# Mutating a minibinder against a LeuA allosteric domain protein

The target was a 2-isopropylmalate synthase LeuA allosteric (dimerisation) domain-containing protein from the Terrabacteria group.

Target sequence: MTGLSELPDSPDSPSTPDTPDDPLQLARWTATSGSNVRSRGAVVIASGDHAWRASADGNGAIDALYRAVDEALAGVLAGHPRLLAYDIHALGEGTDTIGAVTVRIAPPDIGGERGSGEYSGEARGPNIIAASIEAYIAALNAMLAEAHWSGATEAAGNRRGVTVSAGAAREQRADLDEGEAPHDTTAWFER

Starting binder: DPYLEENLAAFGLKEKDFKVEEEIVSPDGYKLKLKLRNGELRIVVYFEDNKDTNSFRFRIEFQ

A model of the two together, with the target as the first chain:
């Protein structure tokens, strides 16, 4: 059949590295902080048809958001990136204030080519928290653009099934009957 | 300085937890290098306030 060469009929047909991974996109995030409580961050990160979501507590809003990203992507990265540096340069006054955030990371401490290198991401905007999480995603995309990272997001998405992501909470949800999942908020972890 | 405080707080850090290693004061502003008092955590913060450009820079390095 003329279409057979487009389908991998051979058991050794490559899952081709010519199919580039879709970049990570920050689909949604929230952060909450208070003087008397730990900060909490929640994220939804997408790559093509796959999505991962997580939340985390942290000692500040950026700490919590970065931890939430790390948790959401743990299956993609097989570990947590290491934050090496975080830099803000802000100009202007009032509504004209623009902050430029640069983040530098190293890959998770894993073996091989995936464990090597350092990567940077940048973002700008008047909302420094938004720019900070966008810069972190950009640094991760710079890392995942390496050829030796090809297929990581697709592999992780396929392992977690359809739309993904809920698997991390499955044990606790099964006990709770999940009749109480009424969030117009980003309550990623139910009790 | 409120900008320094706010950016430290985003990482759950407080200015009181750092010692000043360097401070340079000029007519245009000031620069600080801060090191976390707990030497086990090697966190260094650089902060600059520039009054001529009405700007600041905050950098935190983790080791």
């Amino acid at each position: 059949m003329t279409g057979l060469s487009e389908l991998p009929d051979s058991p050794d047909s490559p899952s081709t590295p010519d199919t580039p991974d879709d970049p990570l996109q920050l689909a949604r995030w929230t952060a909450t902080s208070g003087s008397n409580v730990r900060s909490r961050g929640a994220v939804v990160i997408a790559s093509g048809d796959h999505a991962w979501r997580a939340s985390a507590d942290g000692n500040g809003a950026i700490d919590a958001l970065y931890r939430a990203v790390d948790e959401a992507l743990a299956g993609v990265l097989a570990g947590h990136p290491r934050l090496l540096a975080y830099d803000i340069h802000a100009l202007g006054e009032g509504t004209d204030t623009i902050g430029a955030v640069t983040v530098r990371i190293a890959p998770p401490d894993i073996g091989g080519e995936r464990g090597s290198g350092e990567y940077s991401g940048e973002a700008r905007g008047p909302n420094i928290i938004a720019a900070s999480i966008e810069a972190y995603i950009a640094a991760l995309n710079a890392m995942l653009a390496e050829a030796h990272w090809s297929g990581a997001t697709e592999a992780a998405g396929n392992r977690r099934g359809v739309t993904v992501s809920a698997g991390a909470a499955r044990e606790q949800r099964a006990d709770l009957d999940e009749g109480e999942a009424p969030h117009d908020t980003t309550a990623w972890f139910e009790r | 300085d409120p900008y320094l405080e706010e950016n430290l707080a985003a990482f759950g850090l407080k200015e009181k937890d750092f010692k000043v290693e360097e401070e340079i004061v000029s007519p245009d502003g000031y620069k600080l290098k801060l090191k976390l008092r707990n030497g086990e955590l090697r966190i260094v913060v650089y902060f600059e306030d520039n009054k001529d450009t009405n700007s600041f820079r905050f950098r935190i390095e983790f080791q």

All structures and binding effects described here were computed by a model rather than measured.

Step 1. Together, the binder mutations F11M and R57F were predicted to weaken binding greatly. In the starting design, which served as the baseline, F11 on the first helix rested against target I62 and Y86, while R57 on the fourth strand formed a salt bridge with target D87. The mutant could not be placed reliably on the target. Losing the aromatic ring, the charge pair or both may have been responsible, and neither mutation was kept.

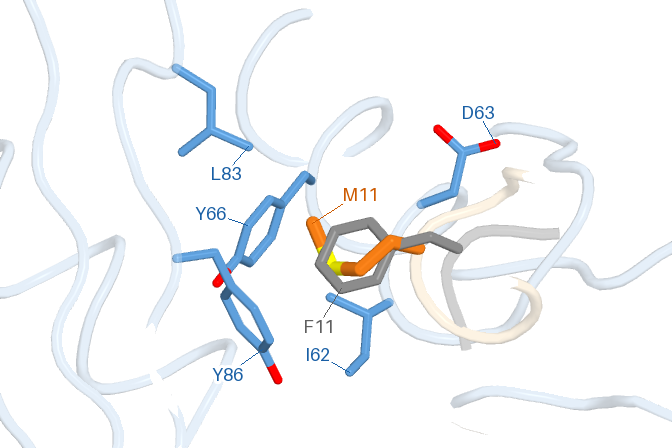
F11M beside target I62, Y66 and Y86, with the old side chain in gray, the new one in orange and target residues in blue. Only one of the repeated predictions is pictured each time, with dashes for its possible hydrogen bonds; the description keeps to bonds found in a majority of the models.

Step 2. Adding F56Y to the binder left the expected binding about the same. This fourth-strand residue kept its backbone hydrogen bond and its packing with target A90, but no longer leaned on target I88. Nearby, binder F58 lost its contact with target Y86. The extra hydroxyl seemed to be tolerated without offering an advantage, so the baseline stood.

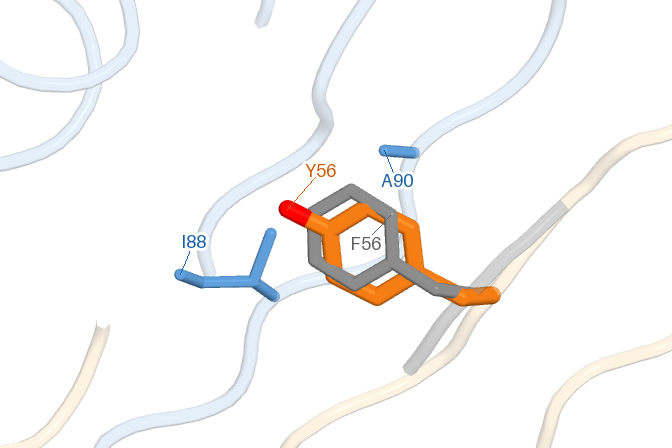
F56Y with target I88 and A90.

Step 3. Bearing R59W, the binder was predicted to hold the target much less strongly. R59, also on the fourth strand, had lain against target D87, and with tryptophan there the model found no convincing arrangement of the complex. A flexible, positive side chain probably suited that acidic neighbor better than a bulky, neutral ring system did. Arginine stayed.

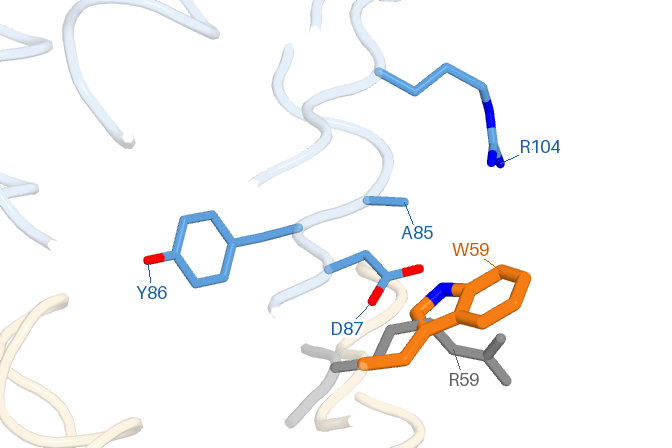
R59W near target A85, Y86, D87 and R104.

Step 4. The model suggested that F62W enhanced recognition of the target. At the end of the fourth strand, F62 had touched target L83 and made a backbone hydrogen bond to target L84. Tryptophan preserved that bond and spread across target L83, L84, A85 and Y86, so its larger ring system plausibly buried more of the target strand. The binder also shifted, bringing its F11 against target Y66 and its R57 against target H89. F62W entered the baseline.

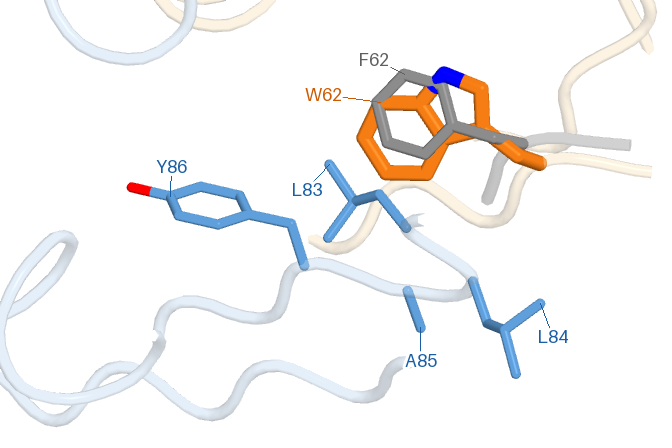
F62W alongside target L83, L84, A85 and Y86.

Step 5. Against the target, F11H with G12S made for a worse predicted binder. Binder F11 had nestled among target I62, Y66 and Y86, whereas the smaller, more polar histidine found no lasting contact. In the adjoining loop, binder G12 had grazed target N59 and G60, and serine grazed only N59. The binder moved, and its R57 left target H89. Lost hydrophobic packing was the likeliest cause, although the mutations were not tested separately. Both were dropped.

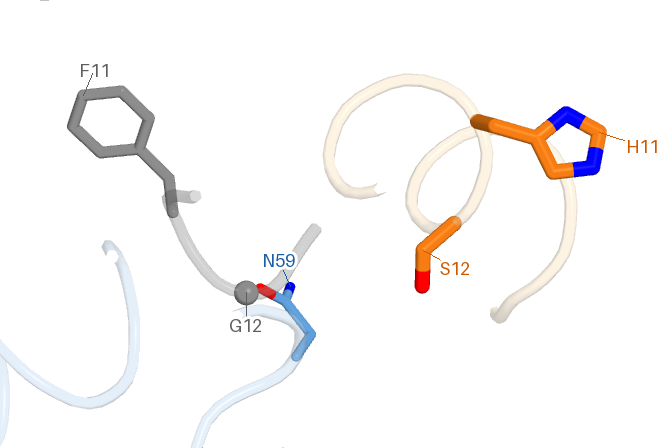
F11H and G12S near target N59, with the old binder overlaid on the new pose.

Step 6. As for A10V with F56Q, this binder gripped the target more loosely in the model. The backbone of A10, in the first helix, had hydrogen-bonded to target A61, I62 and D63. Valine still touched I62, but those bonds vanished and the binder sat differently. Glutamine at binder position 56 kept the backbone bond to target A90 while giving up the ring's packing against target I88 and A90. Either loss could have mattered, and the baseline was unchanged.

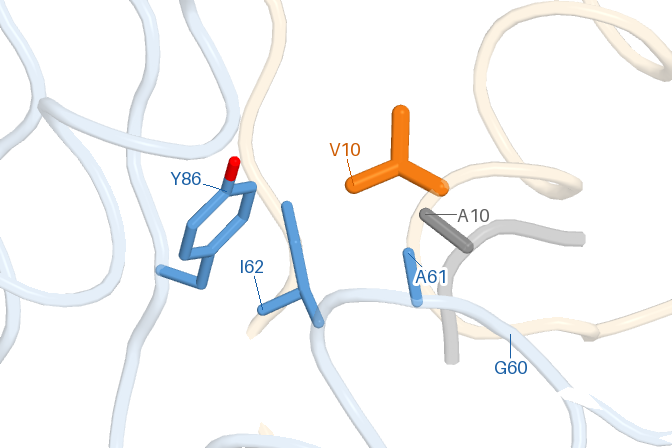
A10V with target G60, A61, I62 and Y86.

Step 7. E6Y sharply weakened predicted binding. Neither glutamate nor tyrosine at this first-helix position made a persistent contact with the target, although the binder's placement changed. The contacts did not explain the result. Trading a charged, helix-friendly residue for an aromatic one may have affected the binder's own structure, and E6 was retained.

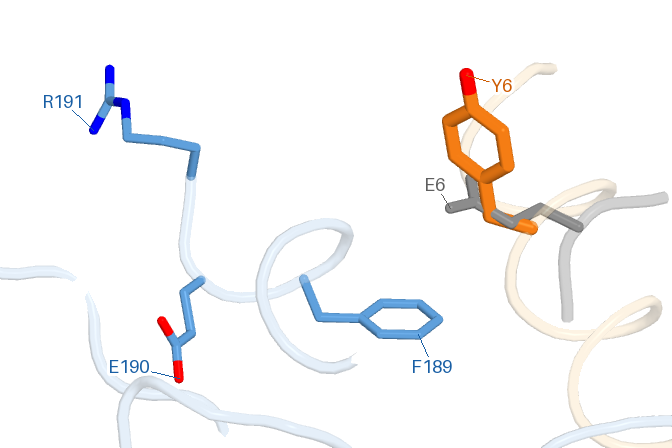
E6Y with target F189, E190 and R191.

Step 8. Adding E61L and W62L to the binder was expected to make binding far weaker. On the fourth strand, E61 had only brushed target L84 and A85, while W62 had covered the target from L83 to Y86. The double mutant had no dependable position on the target. Removing the broad tryptophan surface looked like the larger loss, but this step alone could not apportion the blame. Neither mutation was carried forward.

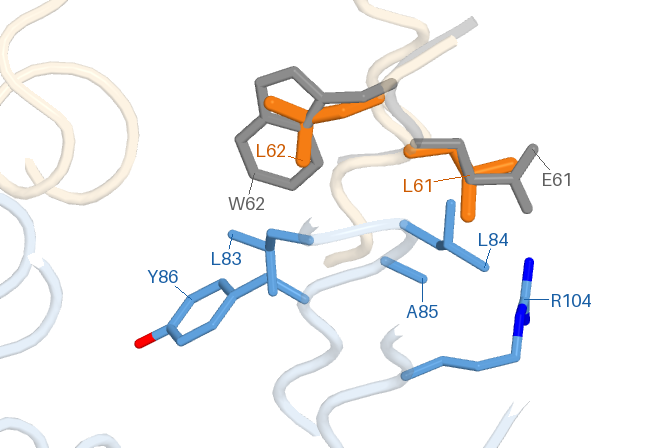
E61L and W62L beside target L83, L84, A85 and Y86.

Step 9. With N38K and L41R in place, the binder was computed to bind the target more strongly. These positions, on its second and third strands, had no stable contact with the target before or after, so direct contacts did not account for the gain. The binder did settle differently, and the added positive charge or a change within its own sheet may have acted indirectly. The mutations joined the baseline as a pair, their separate contributions unknown.

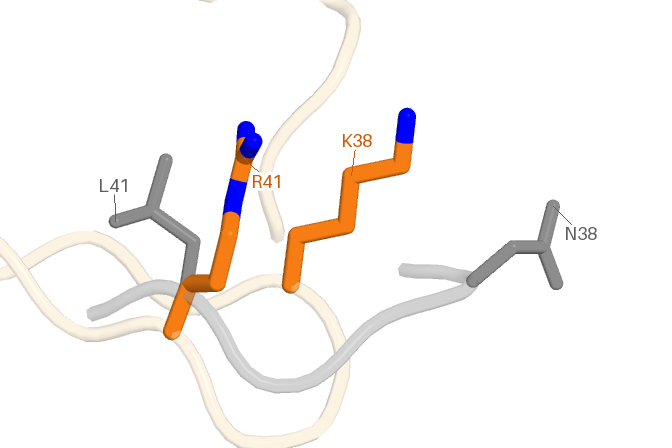
N38K and L41R, with no target residue close enough to be drawn.

Step 10. The model suggested that R57E had little effect on recognition of the target. In this baseline, binder R57 lay against target H89. Glutamate kept that contact and also touched target D87, putting like charges close together. The extra packing may have offset the repulsion, or charge at this fourth-strand position may simply have mattered little. R57 remained in the baseline.

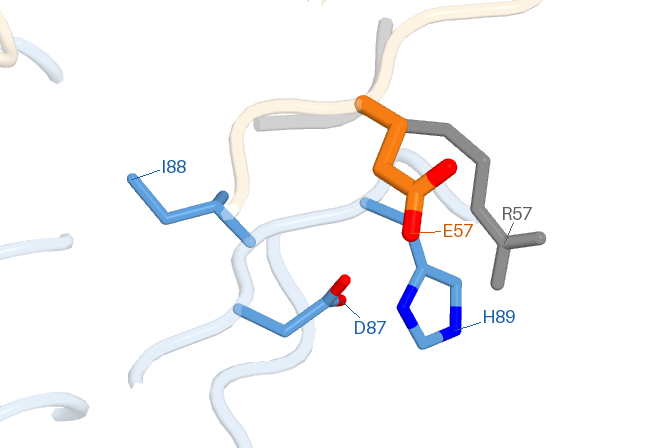
R57E near target D87, I88 and H89, with the old binder overlaid on the new pose.

Step 11. F56Y, tried again on the current baseline, made for a better binder in the prediction. By now, binder F56 offered only its backbone hydrogen bond to target A90. Tyrosine added packing against A90, and the binder shifted so that its S55 met target L91. The same mutation had been neutral in step 2, when phenylalanine was already well packed, which suggested that the intervening mutations had changed what this position could gain. F56Y was kept.

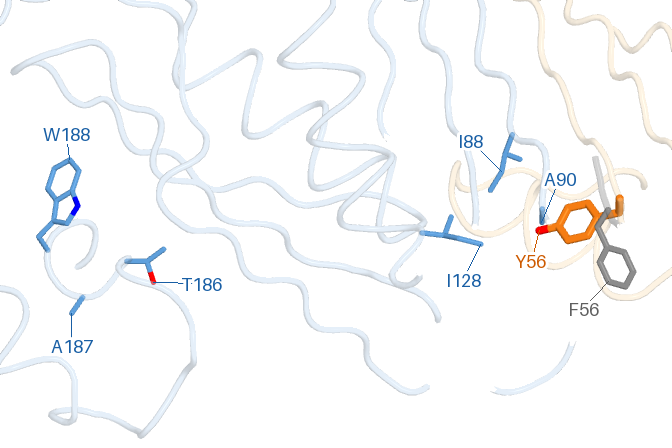
F56Y among target I88, A90, I128 and W188.

Step 12. As for W62L on its own, the modelled binder held the target far more loosely. Leucine preserved the backbone bond to target L84 but packed only against L83, giving up tryptophan's reach across target L84, A85 and Y86. Binder R57 also lost contact with target H89. Alongside step 4, this suggested that position 62 needed a broad surface as well as hydrophobicity. Tryptophan stayed.

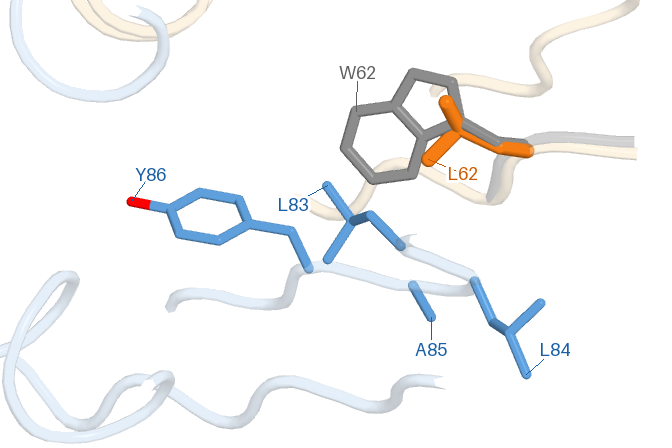
W62L alongside target L83, L84, A85 and Y86.

Step 13. A10I combined with F58Y greatly weakened predicted binding. Like valine earlier, isoleucine at binder position 10 touched target I62 but lost the backbone bonds to target A61, I62 and D63. On the fourth strand, tyrosine kept F58's backbone bond to target I88 but lost its packing against target Y86 and I88, perhaps because the hydroxyl fitted poorly there. A new hydrogen bond from binder N54 to target E93 did not compensate. Either mutation could have driven the decline, and both were discarded.

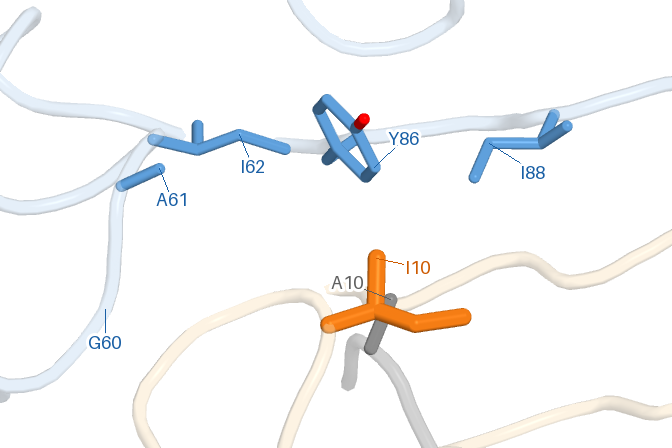
A10I with target G60, A61, I62, Y86 and I88.

Step 14. Adding K19V to the binder made no appreciable difference to the expected binding. This first-strand position lay away from the interface, and neither lysine nor valine engaged the target. Valine generally suits a strand, but any benefit to the fold did not show up as better predicted binding. The baseline kept K19.

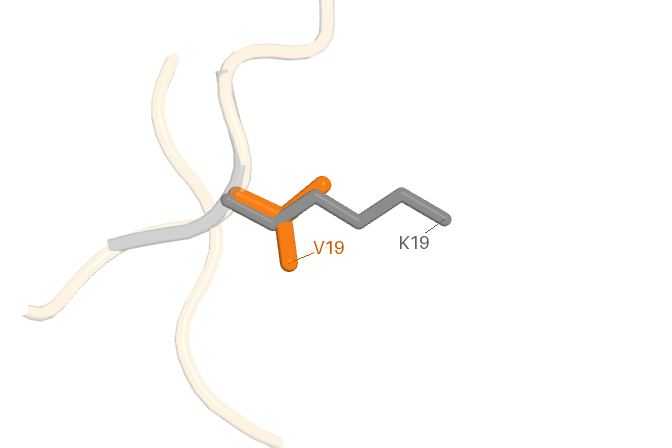
K19V, with no target residue near enough to be shown.

Step 15. Carrying F58W, the binder was predicted to bind much less strongly. Tryptophan still sat against target Y86 and I88 and kept the backbone bond to I88. The losses appeared elsewhere, as binder F11 parted from target Y66 and binder R57 from target H89. A larger ring in the middle of the interface may have crowded its neighbors, whereas the end of the strand had offered room for one. F58 was retained.

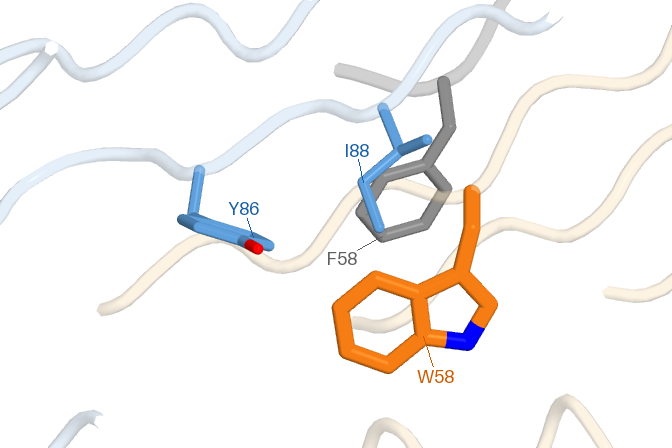
F58W beside target Y86 and I88.

Step 16. According to the model, A10M left recognition of the target essentially unchanged. Methionine maintained both the packing against target I62 and the backbone bonds to target A61, I62 and D63, although binder R57 slipped away from target H89. Size alone therefore seemed not to be the difficulty at position 10. Valine and isoleucine branch right next to the backbone and methionine does not, which could explain why it preserved the bonds they had lost. With no gain, alanine stayed.

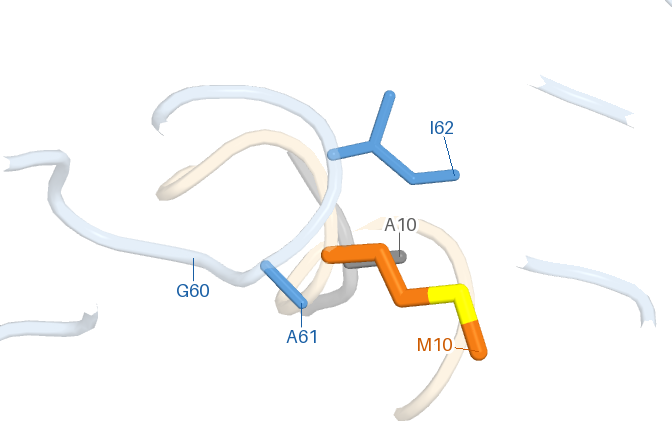
A10M with target G60, A61 and I62.

Step 17. Against the target, F11Y made for a far worse predicted binder. Tyrosine still met target I62 and Y86 but exchanged target Y66 for W188, which binder W62 now touched as well. Next door, binder A10 lost its backbone bond to target D63. The added hydroxyl was probably hard to accommodate in this hydrophobic patch and may have disturbed the seating of the helix. The mutation was dropped.

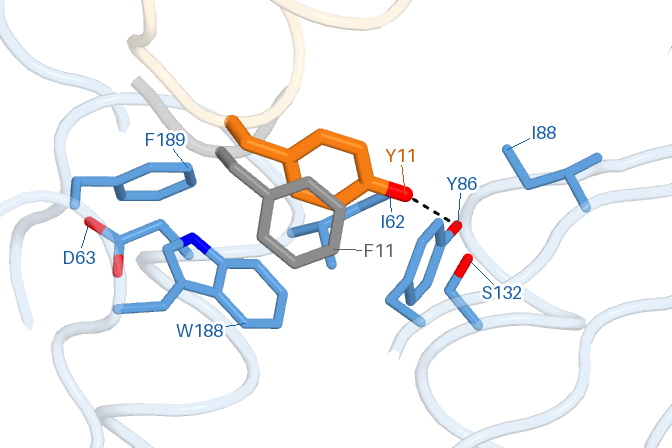
F11Y among target I62, D63, Y86 and W188.

Step 18. As for I60M, the computed hold on the target became much looser. Both residues made the same backbone hydrogen bond from the binder's fourth strand to target Y86. Binder R57 lost its contact with target H89, but that had also happened without penalty in step 16, so the contacts did not explain the drop. Isoleucine's preference for strands may have helped to keep this segment in shape. I60 stayed.

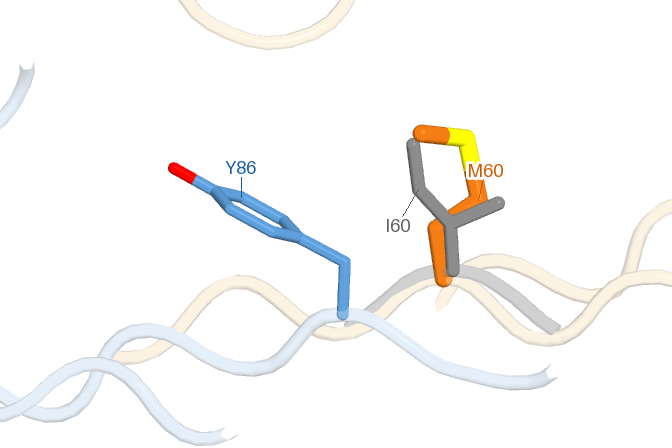
I60M beside target Y86.

The best design was the baseline reached in step 11, which carried N38K, L41R, F56Y and F62W. It was predicted to bind far better than the starting design, and its interface was modelled with confidence.

Final binder: DPYLEENLAAFGLKEKDFKVEEEIVSPDGYKLKLKLRKGERRIVVYFEDNKDTNSYRFRIEWQ

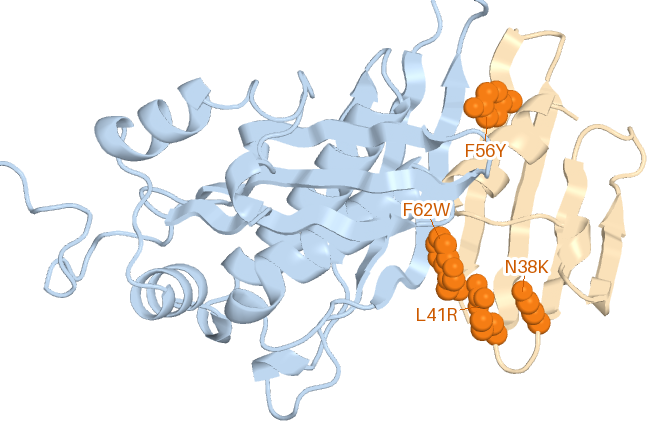
The whole final complex, with the target in pale blue, the binder in pale orange and the side chains that differ from the start as orange spheres.

For this target, the predictions favored a binder strand paired along the target's L84 to G92 segment, through backbone bonds from binder N54, Y56, F58, I60 and W62. Along that strand, they preferred a broad tryptophan at 62, phenylalanine at 58 against target Y86 and I88, and isoleucine at 60. Tyrosine at 56 helped only once the other retained mutations were present, including the K38 and R41 pair outside the interface. Binder R57 and R59 both formed salt bridges with target D87 in the final model, although position 57 had tolerated a charge reversal.

The binder's first helix supplied the other anchor. There the predictions favored alanine or methionine at 10, which let the backbone bond to target A61, I62 and D63, and phenylalanine at 11 to fit among target I62, Y66 and Y86.

On the binder, the predictions argued against leucine at 62, tryptophan at 58 or 59, methionine at 60 and tyrosine at 6 or 11. They also disfavored valine or isoleucine at 10, histidine or methionine at 11, glutamine at 56 and tyrosine at 58, though less certainly, since each was tried only alongside another mutation. Overall, they favored keeping the backbone bonds and the central phenylalanines intact, and adding aromatic bulk at the end of the strand.